# Tuning a minibinder against a bacterial methyltransferase domain

The starting design was a helical minibinder of 67 residues, and its target came from a bacterial N6 adenine-specific DNA methyltransferase N-terminal domain-containing protein. All structures here were generated by computer, and all binding effects were predicted from them rather than measured.

Target sequence: MFEQTFKNIDGILHKDAGCSSELDYVEQTSWVLFLKYLDDLEKDKQAKADLSGKPYTPIISKEYKWEKWAAPKTKEGKLDHHKALNGDDLKDFVDLKLVPYLKKFKTSAESPDTIEYKIGEIFSELK

Starting binder: SEAERRFYEAAELNLEFVRKVRGEPLSDAELDREIRSLYDALSREFGVDVDYEEFRAYYRSIADRLQ

Two binder helices lay against a helical face of the target. On the first, Phe17, Val18 and Val21 covered a hydrophobic patch including target Trp31, Phe34, Tyr37, Ile115 and Ile122, while Ala10 and Asn14 hydrogen-bonded with target Ser30. On the second, Ala41, Leu42 and Phe46 met target Phe6, Leu33, Tyr25 and Thr29.

Each candidate was built on the best design so far, the incumbent. Residues are the binder's unless labelled as the target's.

## Candidate 1

Given Ala10Leu/Asn14Gly/Val21Pro, predicted binding dropped sharply. The variant could not be placed reliably on the target, so its contacts were unknown. Glycine and proline both tend to destabilize helices, and may have undermined the stretch that held target Ser30 and Phe34.

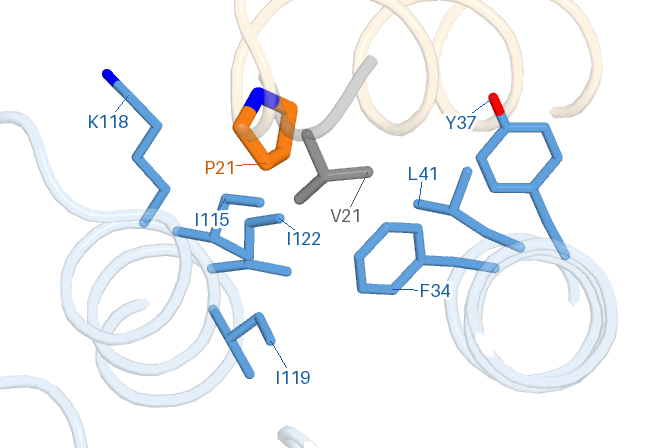
Val21Pro laid onto the starting pose near target Phe34, Tyr37 and Ile115, with the old side chain gray, the new one orange and target residues blue. Only one of the repeated predictions is pictured each time, with dashes for its possible hydrogen bonds; only those that persist from model to model count as bonds in the text.

## Candidate 2

The Ala41Leu/Glu45Lys variant's computed affinity was lower than the incumbent's. Lys45 turned a like-charge pairing with target Asp10 into a salt bridge, and Leu41 reached beyond target Phe6 to target Phe2 and Glu3. However, Arg44 lost its backbone hydrogen bond with target Lys7, and Asp40 came away from target Glu3. The larger leucine may have shifted the second helix.

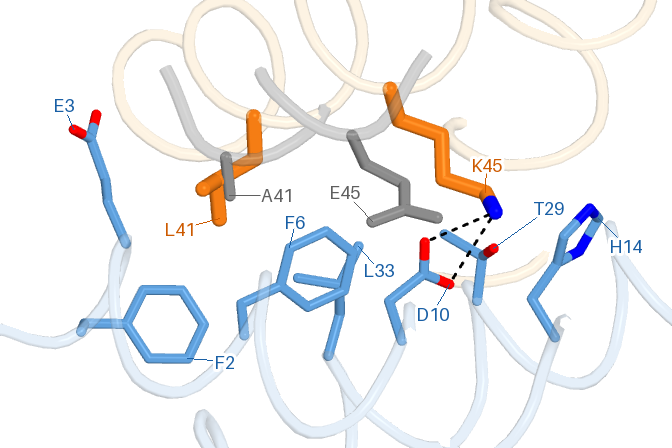
Ala41Leu/Glu45Lys beside target Phe2, Glu3, Phe6 and Asp10.

## Candidate 3

Glu2Arg/Phe17Met was a keeper, predicted to bind better, and became the incumbent. Glu2 had sat near the similarly negative target Glu22, whereas arginine formed a salt bridge with it. Met17 retained the phenylalanine's partners, target Ser30, Trp31, Phe34 and Ile122. Charge pairing offered a plausible explanation, although neither replacement was tested alone.

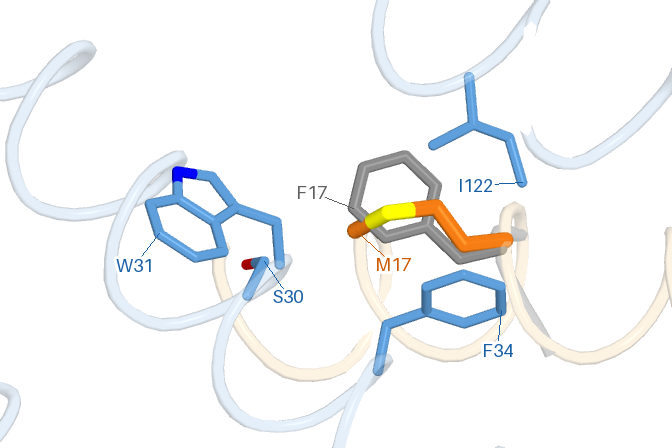
Phe17Met among target Ser30, Trp31, Phe34 and Ile122.

## Candidate 4

With Glu9Ser/Leu38Phe, modelled binding fell steeply. Both positions firmed up marginal contacts, Ser9 with target Val26 and Phe38 with target Leu33. Elsewhere, Lys20 let go of target Lys118, and Val21 of target Tyr37. The bulky ring might have changed how the helices sat, but the contacts did not explain so large a loss.

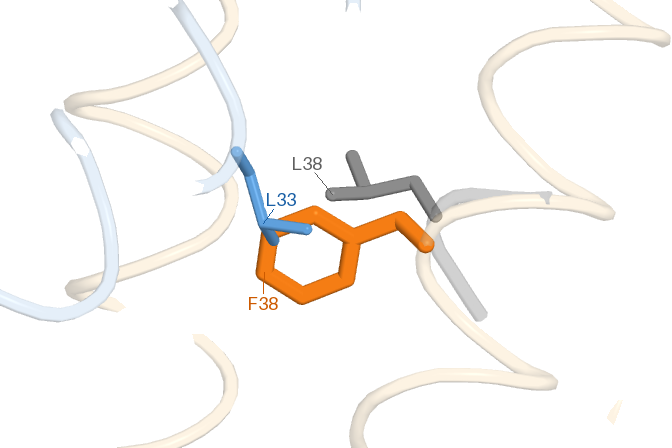
Leu38Phe next to target Leu33.

## Candidate 5

The expected affinity of Ala10Met/Glu34Asp/Phe46Asp was below the incumbent's. Met10 added contacts with target Tyr25, Val26 and Thr29, and Asp34 leaned more fully on target Tyr37. Asp46, though, abandoned the phenylalanine's hold on target Tyr25 and Thr29. Trading an aromatic ring for a short, charged group probably cost more than the additions returned.

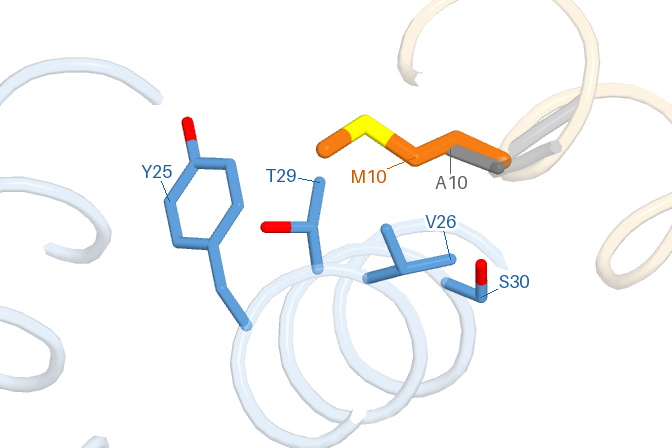
Ala10Met facing target Tyr25, Val26, Thr29 and Ser30.

## Candidate 6

Ser37Ala/Arg44Glu brought no real predicted gain or loss, and was not carried forward. Ala37 gave up a faint contact with target Phe2. Glu44 stayed against target Glu3 but lost the backbone hydrogen bond with target Lys7, while Glu34 gained a hydrogen bond to target Tyr37. A positive charge at position 44 appeared dispensable.

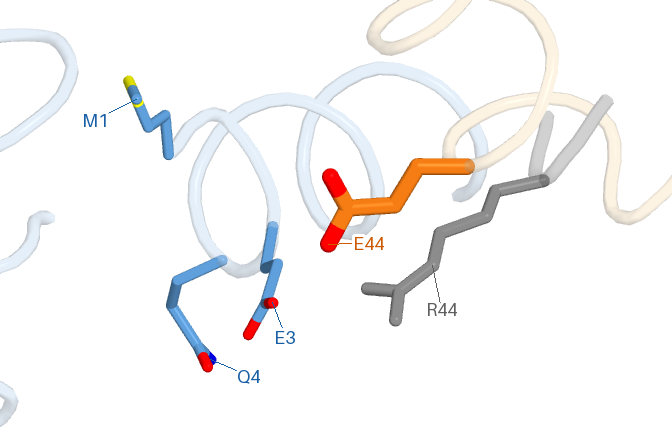
Arg44Glu near target Met1, Glu3 and Gln4.

## Candidate 7

Given Glu34Lys/Ser37Leu, computed binding dropped. Leu37 rested on target Phe2, which serine had only grazed, and position 34 remained at the fringe of target Tyr37. The cost may have arisen on the first helix, where Lys20 lost its backbone hydrogen bond with target Lys118 and Val21 parted from target Tyr37.

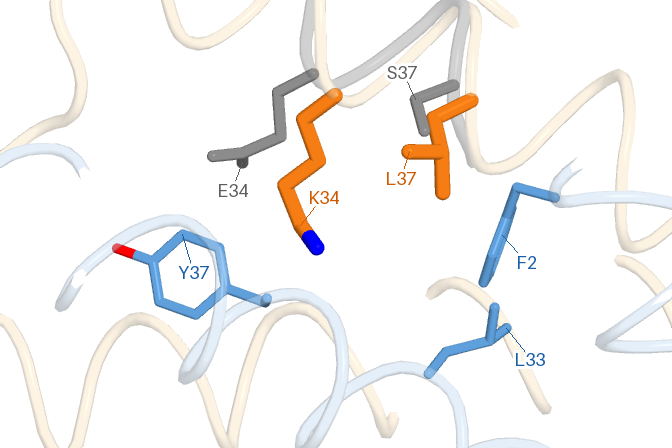
Glu34Lys/Ser37Leu with target Phe2, Leu33 and Tyr37.

## Candidate 8

The Arg6Gln/Arg36Ala/Ser37Phe variant's predicted affinity was higher, making it the new incumbent. Phe37 spread across target Phe2, Leu33 and Lys36, far beyond serine's reach. Gln6 kept target Val26 but surrendered target Tyr25 and the salt bridge with target Glu22, against which Arg2 now settled. Position 36 had no stable target contact in either form.

Both first-helix contacts lost in candidate 7 vanished here too, so they were not essential. The ring's broad coverage may have compensated, though its contribution was not isolated.

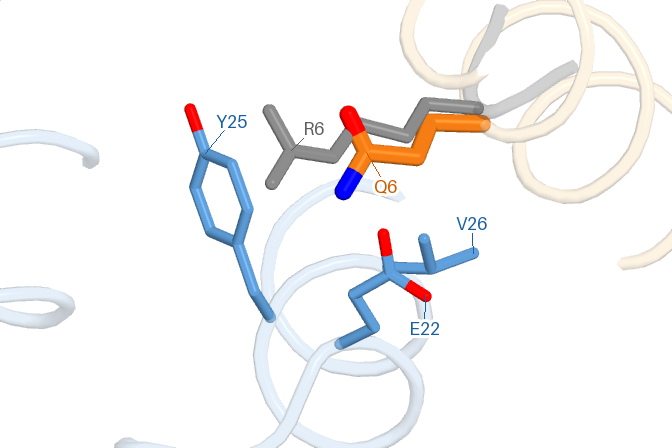
Arg6Gln alongside target Glu22, Tyr25 and Val26.

## Candidate 9

Met17Ile/Phe46Leu was discarded, with far weaker modelled binding. Ile17 held target Phe34 and Ile122 but no longer reached target Ser30 or Trp31, and Leu46 lost target Tyr25 and Thr29. The hydrogen bonds from Ala10 and Asn14 to target Ser30 also disappeared. Both new residues were hydrophobic, suggesting that shape and reach mattered here.

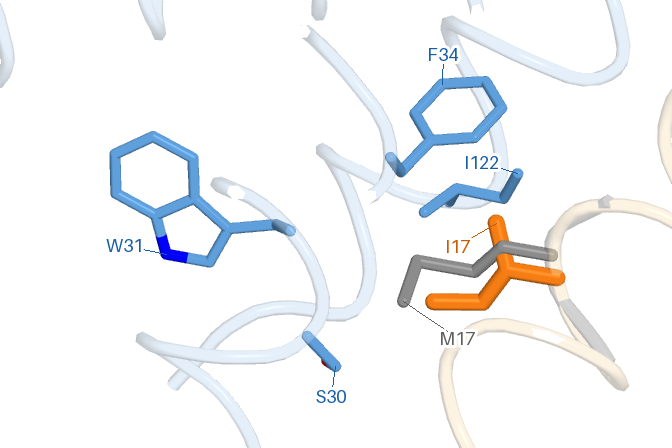
Met17Ile amid target Ser30, Trp31, Phe34 and Ile122.

## Candidate 10

With Glu9Val/Asn14Ala/Arg22Phe, predicted binding declined. Arg22 had merely brushed target Tyr37, whereas Phe22 covered it along with target Phe34, Leu38, Leu41 and Ile115. Val9 also closed in on target Val26. But Ala14 lost the hydrogen bond to target Ser30, Leu38 left target Leu33, and Ala41 left target Phe6. These losses may have outweighed the new packing.

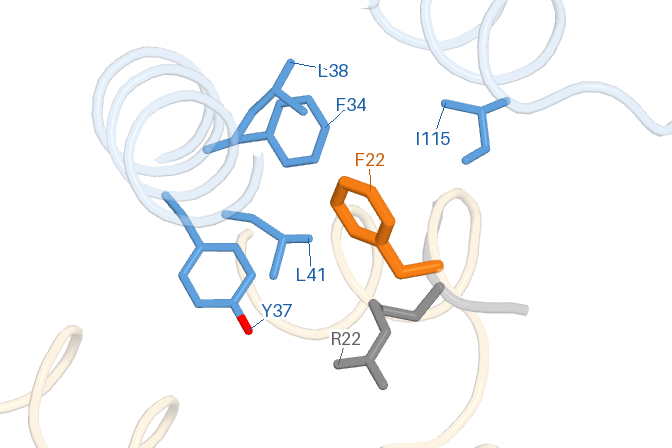
Arg22Phe by target Phe34, Tyr37, Leu38, Leu41 and Ile115.

## Candidate 11

The computed affinity of Arg5Tyr/Leu42Tyr was much lower than the incumbent's. Tyr5 forfeited a salt bridge with target Glu22 and found no substitute. Tyr42 kept target Leu33 and added target Thr29, but Arg44 lost its backbone hydrogen bond with target Lys7. Either the missing charge or the larger, more polar residue at 42 could have been responsible.

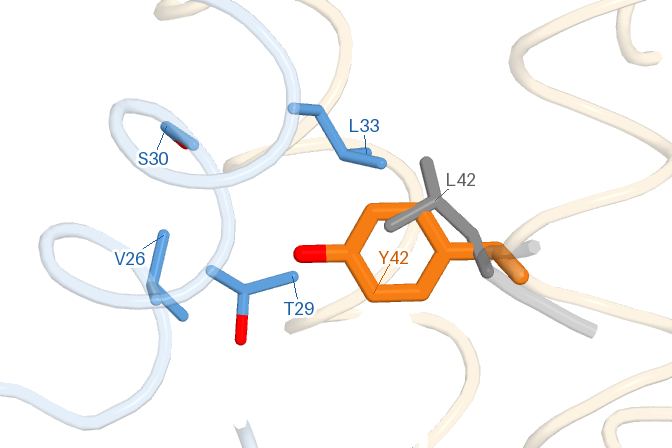
Leu42Tyr near target Val26, Thr29, Ser30 and Leu33.

## Candidate 12

Glu9Arg/Met17Lys/Ile62Val came out about even in the predictions, so the incumbent stayed. Like methionine, Lys17 lay against target Trp31, Phe34 and Ile122, and it also formed a salt bridge with target Glu27 and a hydrogen bond with target Ser30. Those partners probably offset the cost of placing a charge in greasy surroundings. Arg9 settled on target Val26, Ala10 lost its bond to target Ser30, and position 62 remained outside the interface.

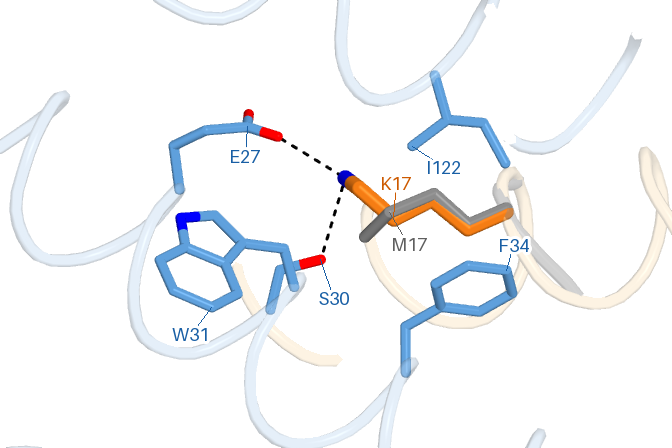
Met17Lys with target Glu27, Ser30, Trp31, Phe34 and Ile122.

## Candidate 13

Given Asn14Asp/Leu38Arg/Asp40Glu, expected binding dropped. Asp14 hydrogen-bonded to the backbone of target Phe34 instead of target Ser30. Arg38 only skimmed target Leu33, where leucine had packed, and Glu40 preserved the like-charge pairing with target Glu3. Two new charges beside the nonpolar target Leu33 were a likely liability.

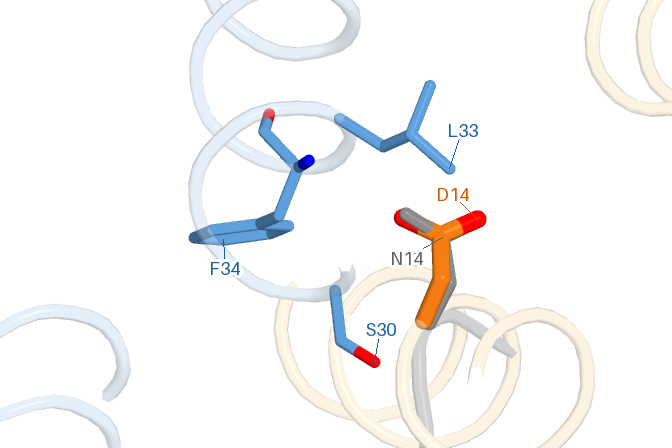
Asn14Asp beside target Ser30, Leu33 and Phe34.

## Candidate 14

The Asn14Leu/Arg44Trp variant's modelled affinity was lower than the incumbent's. Leu14 exchanged the bond to target Ser30 for packing against target Leu33 and Phe34. Trp44 covered target Glu3, Phe6 and Lys7 without arginine's hydrogen bond. Meanwhile, Phe37 and Leu38 slipped off target Leu33 and Ala41 off target Phe6, suggesting that the new contacts displaced existing ones.

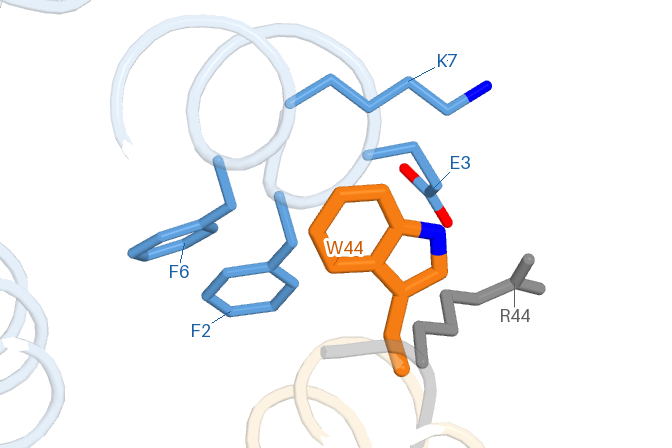
Arg44Trp near target Phe2, Glu3, Phe6 and Lys7.

## Candidate 15

Val21Leu/Ala41Met/Leu42Tyr was set aside, predicted to bind far worse. Leu21 added target Ile119 and Met41 added target Phe2, but Tyr42 lost target Leu33 and had no lasting partner. Ala10 and Asn14 both lost their hydrogen bonds to target Ser30. Enlarging three interface residues together may have wedged the surfaces apart.

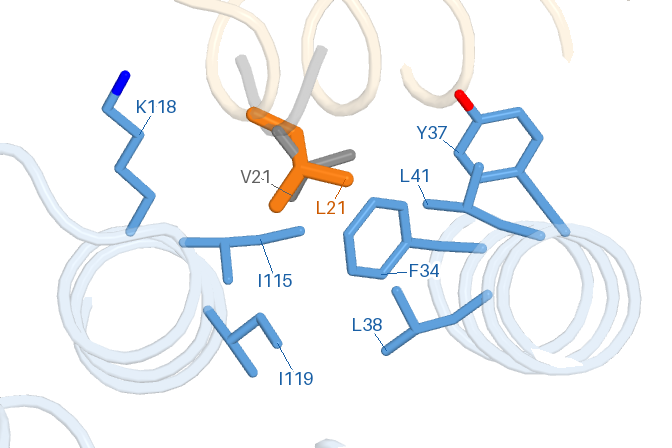
Val21Leu among target Phe34, Tyr37, Ile115 and Ile119.

## Candidate 16

With Leu13Arg/Phe37Ser, computed binding stayed roughly level, and the incumbent remained. Arg13 gave up target Ser30 but made a salt bridge with its other neighbor, target Glu27. Ser37 retained only a glancing contact with target Phe2, losing target Leu33 and Lys36. A gain and a loss may have cancelled, or both may have been small.

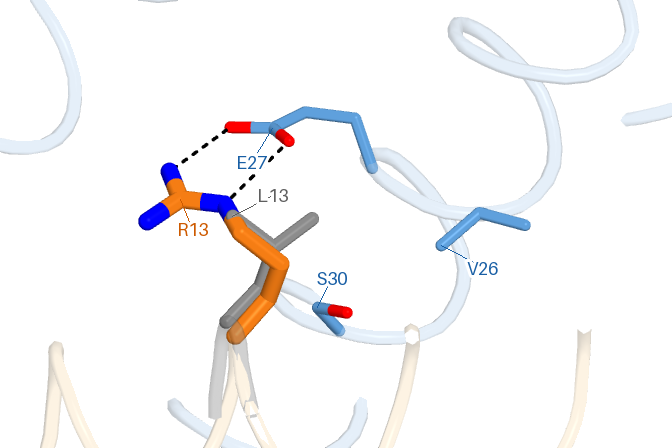
Leu13Arg facing target Val26, Glu27 and Ser30.

## Candidate 17

The predicted affinity of Arg44Asn/Glu45Ser was about the same as the incumbent's, and neither replacement was kept. Asn44 lost the bond with target Lys7 and scarcely reached target Glu3. Ser45 shed glutamate's packing but hydrogen-bonded with target Asp10 and, through backbone, with target Tyr25. Relief of repulsion near target Asp10 perhaps balanced the smaller footprint.

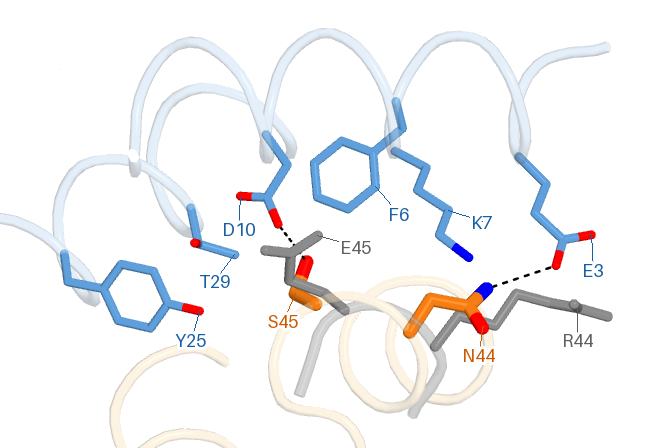
Arg44Asn/Glu45Ser with target Glu3, Lys7, Asp10 and Tyr25.

## Candidate 18

Asn14Phe/Asp40His was a keeper, with stronger modelled binding, and became the incumbent. Phe14 traded the hydrogen bond to target Ser30 for contacts with target Leu33, Phe34 and Tyr37, the last of which Leu14 had not reached. His40 stayed against target Glu3 without aspartate's negative charge. Val18 gained target Phe34, and Arg22 and Arg44 hydrogen-bonded to target Tyr37 and Gln4, respectively, although Leu38 left target Leu33. Aromatic packing and reduced repulsion could both have helped.

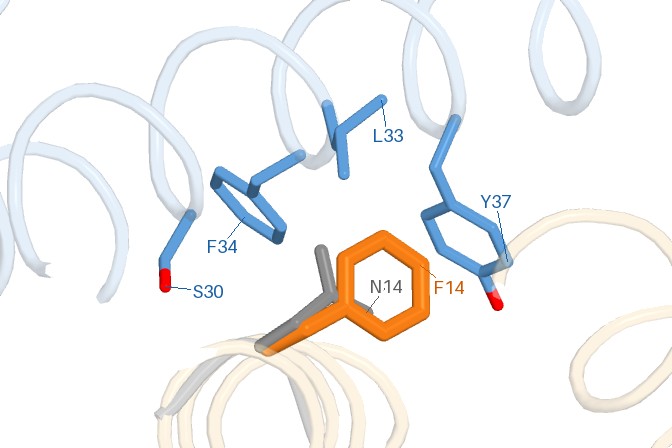
Asn14Phe amid target Ser30, Leu33, Phe34 and Tyr37.

## Candidate 19

Given Glu9Pro/Glu45Trp, predicted binding plunged. Trp45 kept glutamate's partners and added target Thr29 and Val32, along with new hydrogen bonds. Pro9 still hardly met target Val26, but Arg2 lost its salt bridge with target Glu22 and Val18 left target Phe34. Proline cannot donate a helical backbone hydrogen bond and may have distorted the first helix, though tryptophan's bulk could also have hurt.

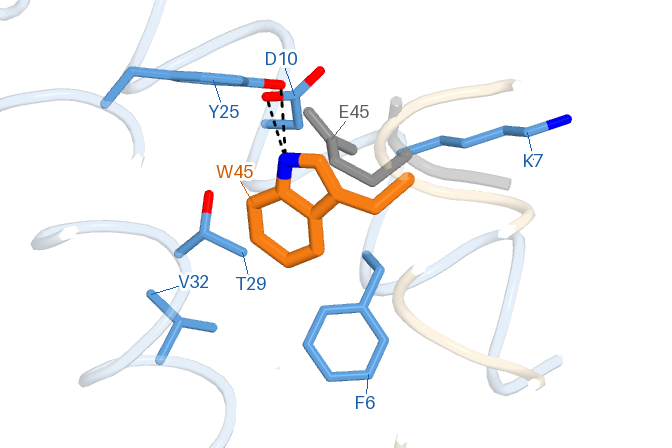
Glu45Trp beside target Phe6, Asp10, Tyr25, Thr29 and Val32.

## The final design

Candidate 18 was the best overall, with far better predicted binding than the start. It carried Glu2Arg/Arg6Gln/Asn14Phe/Phe17Met/Arg36Ala/Ser37Phe/Asp40His.

Final binder: SRAERQFYEAAELFLEMVRKVRGEPLSDAELDREIAFLYHALSREFGVDVDYEEFRAYYRSIADRLQ

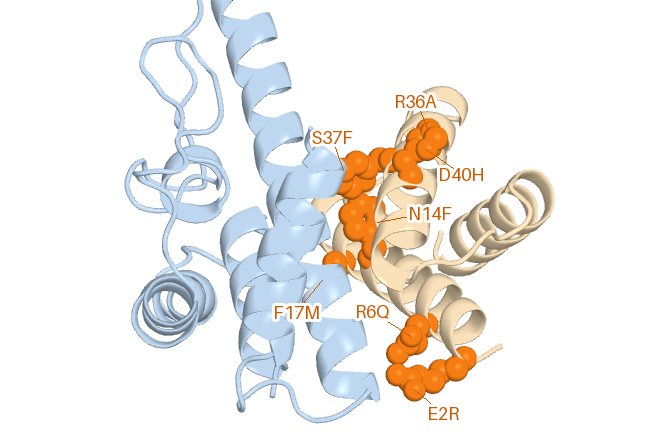
The final complex, with the target pale blue, the binder pale orange and side chains that differ from the start as orange spheres.

## What this target wants

Because replacements always came in groups, preferences at single positions are inferences. The predictions favored covering the target's hydrophobic surface around Leu33, Phe34 and Tyr37, with an aromatic ring at binder position 14 and valines retained at 18 and 21. Position 17 suited a long, flexible chain that reached target Trp31. On the second helix, the favored arrangement had phenylalanines at 37 and 46 and leucine at 42, although serine at 37 was tolerated alongside Arg13.

Around that core, the predictions favored accommodating the target's acidic residues, with arginines at binder positions 2 and 5 near target Glu22 and a non-acidic residue at 40 near target Glu3. Positions 44 and 45 accepted smaller polar side chains.

They disfavored designs with proline or glycine in the first helix, larger residues in place of Ala10 or Ala41, tyrosine at 42, or replacements of Val21, Leu38 or Phe46. Extra contacts alone were a poor guide, since many bulky side chains touched more of the target in designs predicted to bind it less well.